A lone arginine, the only positive side chain among hydrophobic strand residues and acidic loops, marks the binding site on ThiS, a thiamine biosynthesis protein from Bifidobacteriaceae. The binder is a 94-residue helical minibinder.

Target sequence: MQIVVNGEIVEAQDGLTVAQLIAQRYGSDAGLGIAVAIGDDVLSRAQWESAVICDGNQIEILSAVQGG

Starting binder: SKFSKEGQKKIKEFEEEREEFMKKYKALVKNPDADKGETKEEKKAEAQKDFDELKKLIQIVLEIVEGDPKLKQRLLDEFAEAQLLFLKVMKVLQ

In silico complex, binder last:
């Protein structure tokens, strides 16, 4: 499926969850202070595992860059 | 307890203000024109003021919870959620 992540068109597997998207994008090095929205809906971290991304969804990810 | 009474009160203050922020501004994003008594500029100024208060609170709270990495992560995530919502508010009110 095609989705938009932070304004960029991304090909993604069908049935992808928010938790999986974050793991793919940040892995185990996910920094502190991560927030995700699907369209206008800002999700809590507890919702990530059950939030299924659909074709054409617009995803916004806000994260702090970890300094070394 | 792990934190002083003053520290616990400040953490609770952040959580309460952040919850009120999320409630208020999720409603605004769903219906930006519901309050006809304010201009978009007035709504933007109010949102900026409310977010600035959260920024002040999280800075204080992060010092209090420095020794608790799990709590620090949870509070930073909660602040990031408010920040993302704030950016959406400013976008719909542009």
């Amino acid at each position: 499926m095609q989705i938009v992540v932070n304004g960029e068109i991304v090909e993604a597997q069908d049935g992808l969850t928010v938790a999986q998207l974050i793991a793919q994008r940040y892995g185990s090095d996910a920094g502190l202070g991560i927030a995700v929205a699907i369209g206008d809906d800002v999700l809590s971290r507890a919702q990530w595992e059950s939030a299924v991304i659909c074709d054409g969804n617009q995803i916004e990810i806000l994260s702090a860059v970890q300094g070394g | 307890s792990k934190f002083s009474k003053e520290g616990q009160k400040k953490i609770k203050e952040f959580e309460e203000e952040r919850e009120e922020f999320m409630k208020k501004y999720k409603a605004l994003v769903k219906n930006p024109d519901a309050d006809k008594g304010e201009t978009k500029e007035e709504k933007k100024a109010e949102a900026q003021k409310d977010f600035d208060e959260l920024k002040k609170l999280i800075q204080i709270v992060l010092e209090i919870v420095e020794g608790d990495p799990k709590l620090k992560q949870r509070l930073l995530d909660e602040f990031a959620e408010a920040q993302l919502l704030f950016l959406k508010v400013m976008k719909v009110l542009q």

Every structure here is modelled, and every effect on binding is a computed judgment of that model, not a measurement.

The arginine, target R45, forms a salt bridge with binder D77, which also hydrogen-bonds to the backbone of target G33 and I34. D77 lies in helix 3, which supplies most of the contacts, while helix 1 touches target D40 and V42. Each variant edits the baseline, the best binder so far.

## Variant 1

L76F, E81L and Q83M, all in helix 3, bring a large predicted loss. The original side chains rest against target L32, A35 and V42, and L62, respectively. The replacements offer more nonpolar surface, yet the model cannot place the binder reliably, and no single edit can be blamed.

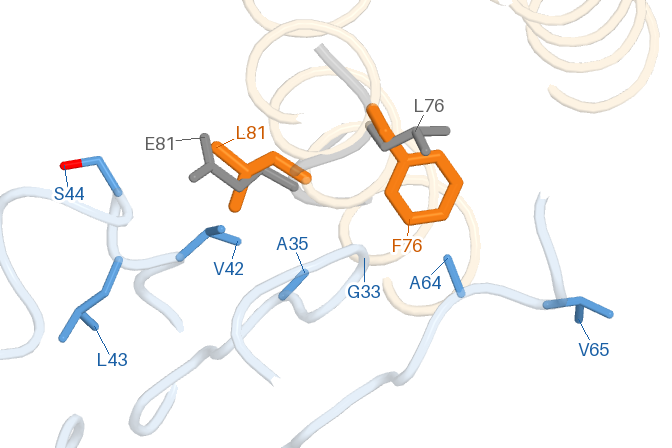
L76F and E81L near target A35, V42 and V65, with old side chains gray, new ones orange and target residues blue. Dashes in these pictures mark polar contacts in a single prediction; only those that persist from model to model count as bonds in the text.

## Variant 2

A80N, in helix 3, ranks lower. Alanine fits against target G33 and I34. Asparagine keeps the G33 contact and hydrogen-bonds to the I34 backbone, but the binder sits differently. Space this close to the target backbone probably suits a small side chain.

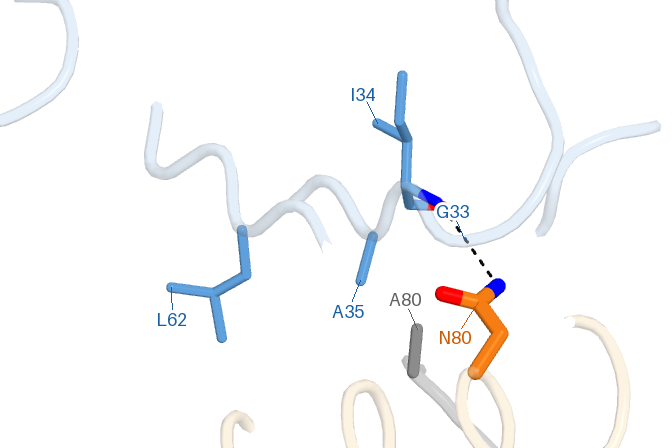
A80N with target G33, I34 and A35.

## Variant 3

K88L, late in helix 3, is favored by the calculation and becomes the baseline. Lysine forms salt bridges with target D40 and E60 and a hydrogen bond to the G39 backbone; leucine simply leans on D40. Exposed salt bridges compete with water and restrain a flexible side chain, so a compact, helix-friendly leucine may be worth more.

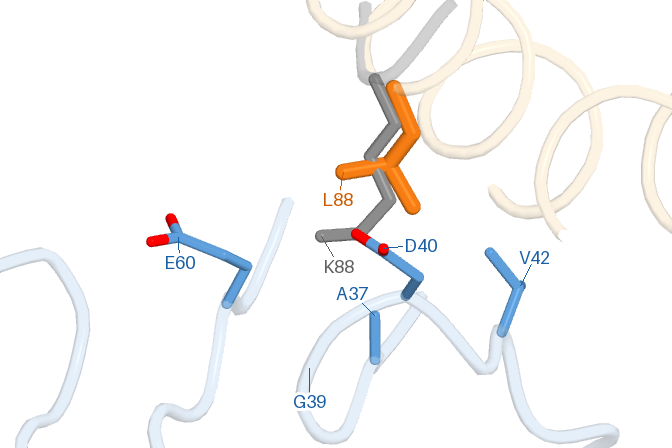
K88L with target G39, D40 and E60.

## Variant 4

With M22W in helix 1 and Q73M and L88F in helix 3, predicted affinity is lower. W22 retains the contact with target V42, and F88 spreads beyond D40 to A37, V42 and E60. However, M73 gives up glutamine's hydrogen bond to the target G31 backbone, binder D77 loses its bond to G33, and binder L85 leaves V42. The added bulk may unsettle neighboring contacts.

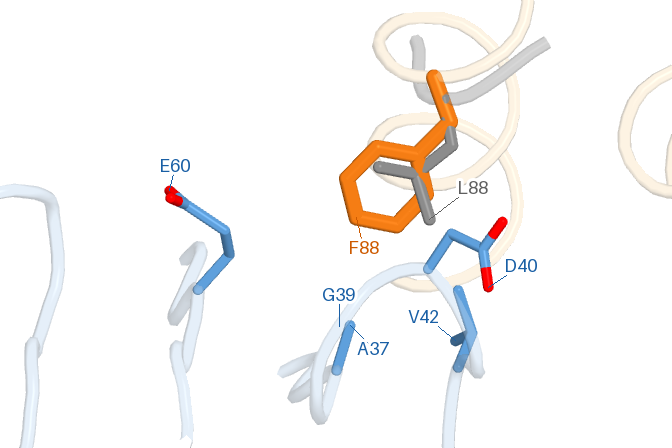
L88F with target A37, D40, V42 and E60.

## Variant 5

L88N comes out far behind in the prediction. Where leucine lay against target D40, asparagine leaves no dependable model of the complex. It is shorter and less suited to helices than either leucine or lysine, and lacks their aliphatic reach, which may explain the drop.

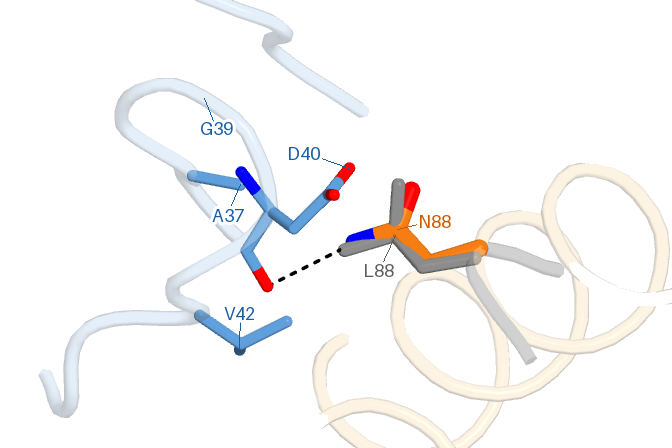
L88N with target A37, D40 and V42.

## Variant 6

M22W and V29I in helix 1, with L85K in helix 3, rank much lower. I29 still meets target D40, but W22 slips off V42, and K85 puts a charge against that valine in place of leucine. Binder K91 gains a salt bridge with target E60, while binder D77 loses its backbone bond to I34. Poorer cover for V42 plausibly contributes.

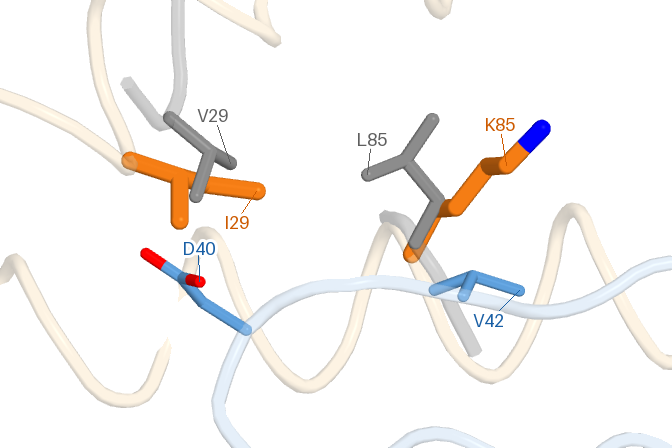
L85K and V29I with target D40 and V42.

## Variant 7

The calculation disfavors L84I. This helix 3 leucine lies across target A35, V36, A37 and L62. Isoleucine also reaches V42, E60 and I61, although binder M22 loses V42. Broader contact need not mean better fit: branching next to the backbone may suit this helix and surface less well.

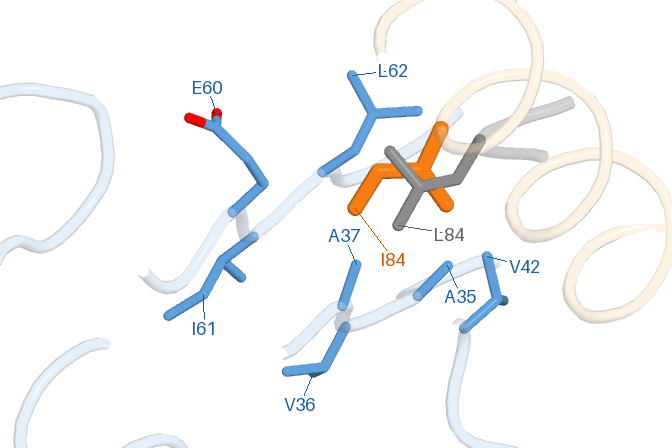
L84I with target A35, V36, A37 and L62.

## Variant 8

K26L in helix 1, with Q73R and L76M in helix 3, gives a predicted loss. L26 drops lysine's hydrogen bond to the target V42 backbone. R73 and M76 stay on target L32, but R73 loses the G31 bond and approaches target R45, which may repel it. Binder K30 and K91 gain salt bridges, while the links from binder D77 to I34 and binder L88 to D40 disappear.

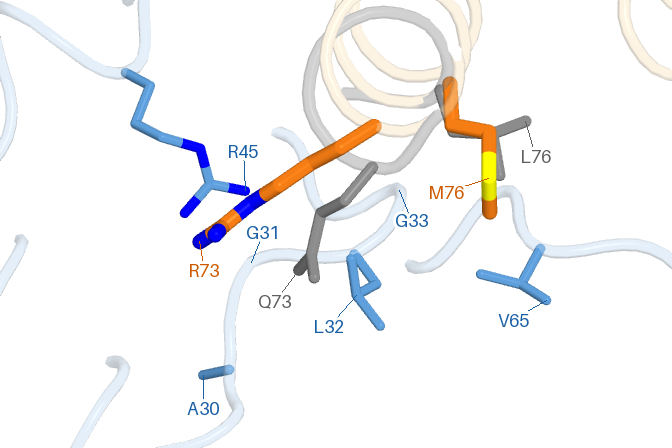
Q73R and L76M with target G31, L32 and R45.

## Variant 9

L76Y leaves predicted affinity essentially unchanged, so the baseline stands. Tyrosine keeps leucine's contact with target L32 and adds G33 and A64. This part of helix 3 apparently has room for a ring but gains little from it.

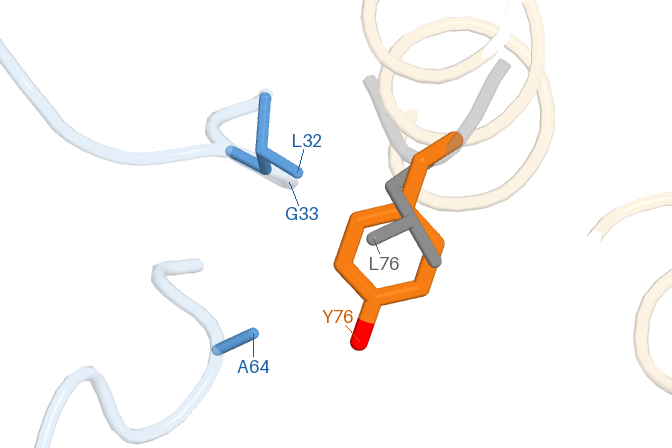
L76Y with target L32, G33 and A64.

## Variant 10

A80E, Q83G and L85P are strongly disfavored by the calculation. Their helix 3 predecessors touch target G33 to A35, L62 and V42, respectively, and no convincing placement survives. Glutamate may crowd the strand, while glycine and proline tend to destabilize helices.

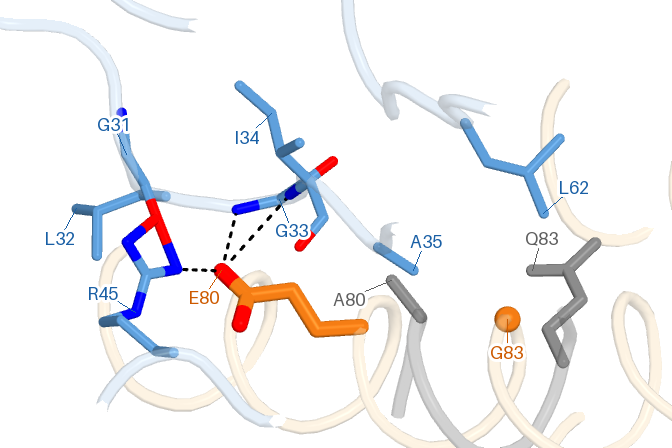
A80E and Q83G with target G33, I34 and L62.

## Variant 11

K55P and E63K in helix 2, with E78K in helix 3, yield a predicted gain, and all are carried forward. None of these positions holds a lasting target contact before or after. Elsewhere, binder K30 pairs with target D41 and binder L76 meets Q66, while binder M22 recedes from V42. A more positive binder may suit the acidic loops, but the contacts do not single out a cause.

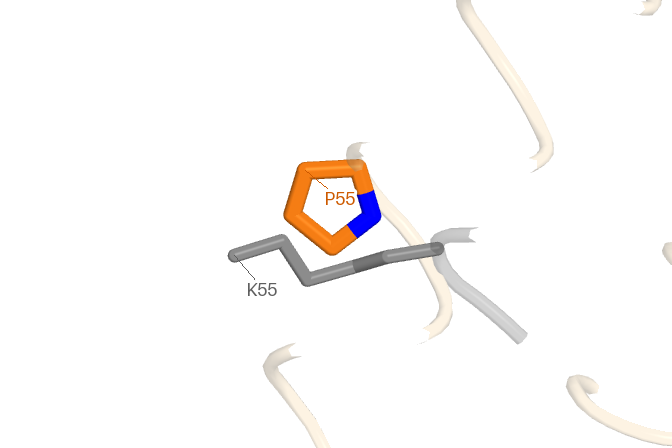
K55P, with no target residue close enough to draw.

## Variant 12

For A80G, E81S and L87P, all in helix 3, predicted affinity is far lower. A80 and E81 cover target G33 to A35 and V42, whereas L87 only grazes L62. The variant's placement is uncertain, perhaps because smaller side chains remove packing while glycine and proline weaken the helix.

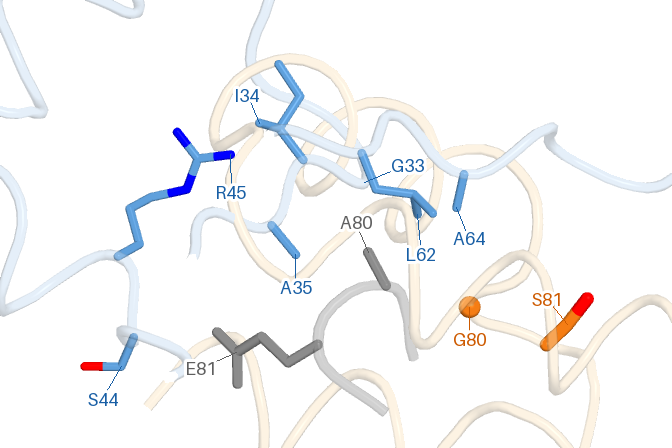
A80G and E81S, laid onto the earlier pose, with target I34, A35 and R45.

## Variant 13

E81Q, L84R and L88Q rank far below the baseline. The old helix 3 residues span the target's A35 to A37 strand, L62, V42 and D40; the new ones give no trustworthy complex. Arginine on the hydrophobic strand is a likely liability, though the edits are not separated.

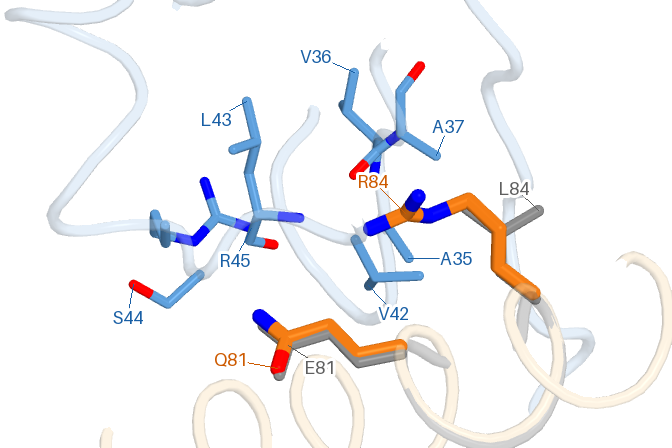
L84R and E81Q, laid onto the earlier pose, with target A35, A37 and V42.

## Variant 14

M22V and K30N in helix 1, with E81R in helix 3, produce a large predicted loss. M22 only brushes target V42, but K30 forms salt bridges with D40 and D41, and E81 covers A35 and V42. The model finds no settled arrangement. Removing the lysine's charge and placing arginine near target R45 could both hurt.

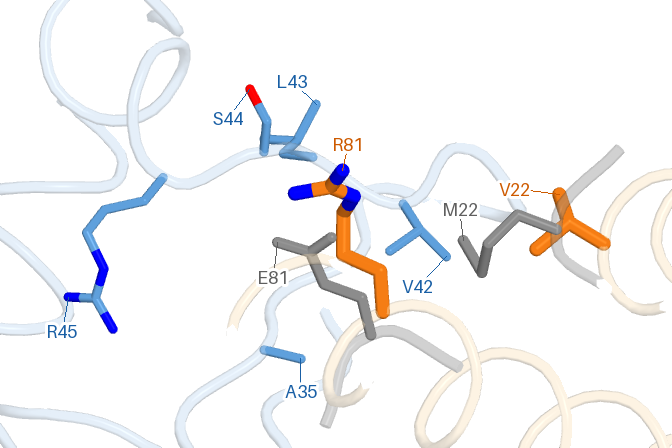
E81R and M22V with target A35, V42 and R45.

## Variant 15

K26A, K63P and L84A, in helices 1, 2 and 3 respectively, fall well behind in the prediction. Position 26 loses a faint contact with target V42, and 63 stays off the interface. A84 only skims the surface leucine filled. Binder K72 and E81 pick up target L32 and S44, but binder K30 loses its D40 bridge and binder L76 leaves Q66. Lost packing and a proline in helix 2 are both suspects.

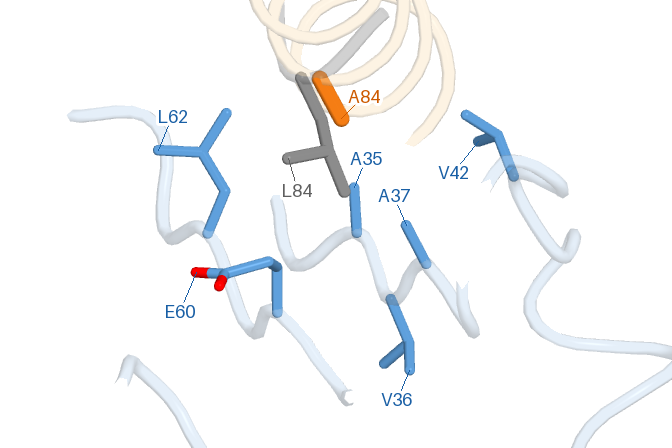
L84A with target A35, V36, A37 and L62.

## Variant 16

R18K in helix 1, with V89T and V92A in helix 3, comes out ahead in the prediction, and this variant becomes the baseline. Neither the old nor the new side chains consistently touch the target, so contacts do not explain the gain.

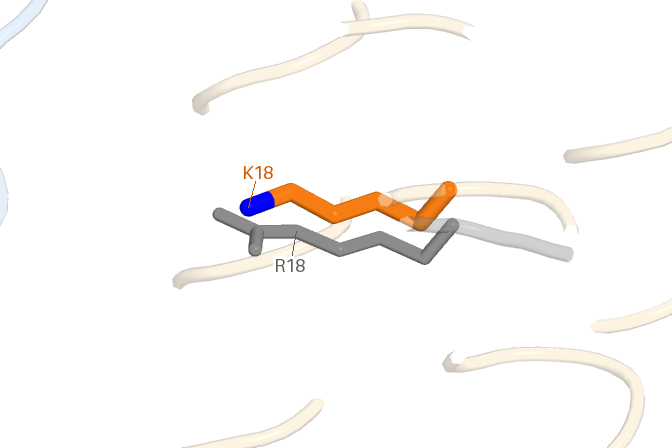
R18K, with no target residue close enough to draw.

## Variant 17

L76K, D77G and Q83E in helix 3 lower predicted affinity sharply. L76 now rests on target V65 and Q83 on L62, so both replacements bring charge to hydrophobic partners. Glycine also removes the carboxylate that holds target R45 and the I34 backbone. No reliable binding mode remains, and any of these changes could contribute.

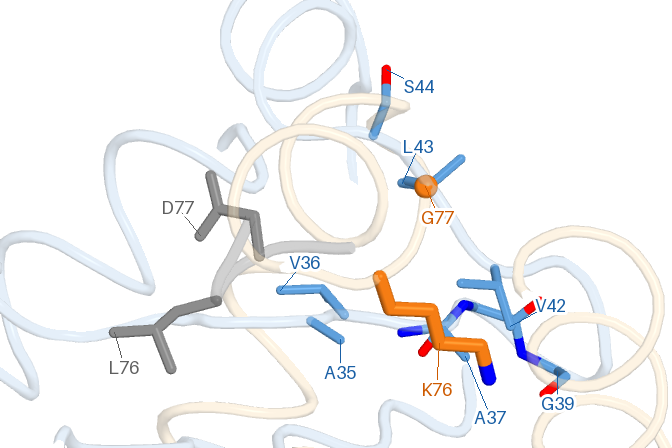
L76K and D77G, laid onto the earlier pose, with target A35, V42 and S44.

## Variant 18

The calculation heavily disfavors F79Y, E81R and L84D. Within helix 3, F79 is only marginally near target A64, but E81 covers A35 and V42, and L84 spans the strands. The complex cannot be modelled with confidence. Aspartate at 84 would be costly to bury and could repel target E60.

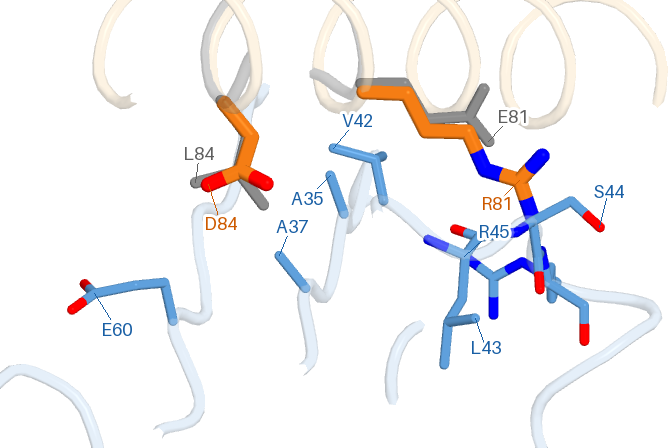
L84D and E81R, laid onto the earlier pose, with target A35, R45 and E60.

## Variant 19

K26R in helix 1, with L76Y and L88Q in helix 3, ranks much lower. The original residues touch target V42 (lightly), V65 and D40, respectively, and the variant has no secure placement. L76Y alone is neutral on an earlier baseline, so suspicion leans toward L88Q, echoing L88N, though this is not isolated.

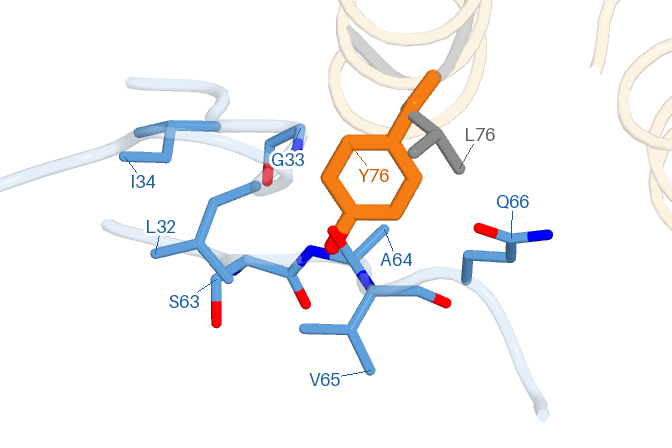
L76Y with target L32, A64 and V65.

## The resulting design

The overall best is variant 16, carrying R18K, K55P, E63K, E78K, K88L, V89T and V92A. It ranks far above the start, with a confidently predicted interface. Of its edited positions, only 88 steadily touches the target.

Final binder: SKFSKEGQKKIKEFEEEKEEFMKKYKALVKNPDADKGETKEEKKAEAQKDFDELPKLIQIVLKIVEGDPKLKQRLLDKFAEAQLLFLLTMKALQ

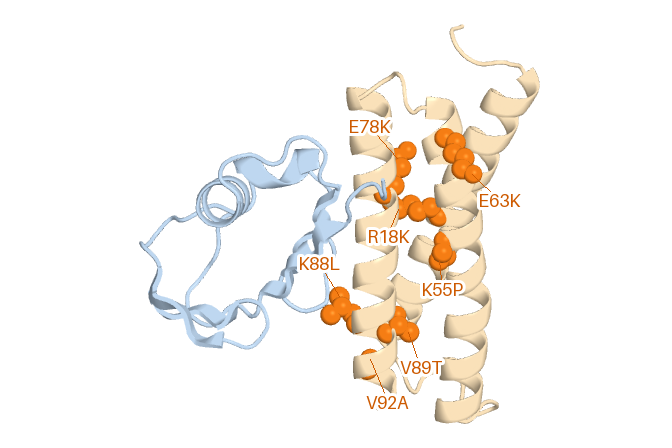
The final complex, with the target pale blue, the binder pale orange and side chains that differ from the start as orange spheres.

## What this target wants

The predictions favor an unbroken helix 3 lying along the target's strands. Single edits give the clearest guidance: small alanine over asparagine at binder position 80, against target I34 and A35; leucine over isoleucine at 84, across A35 to A37 and L62; and leucine over lysine or asparagine at 88, beside D40. Position 76 accepts leucine or, on the baseline where it is tried alone, tyrosine.

Other preferences are inferred from combined edits and retained contacts. They include aspartate at binder position 77 for target R45 and the I34 backbone, glutamine at 73 for backbone hydrogen bonds, and lysine at 30 for D40 and D41. Binder E81 and L85 cover target V42, and binder Q83 covers L62.

The predictions tend to disfavor charge on the hydrophobic strands, positive side chains near target R45, and glycine or proline in the contacting stretch of helix 3. Extra contacts alone do not ensure higher predicted affinity, and edits away from the interface can raise it.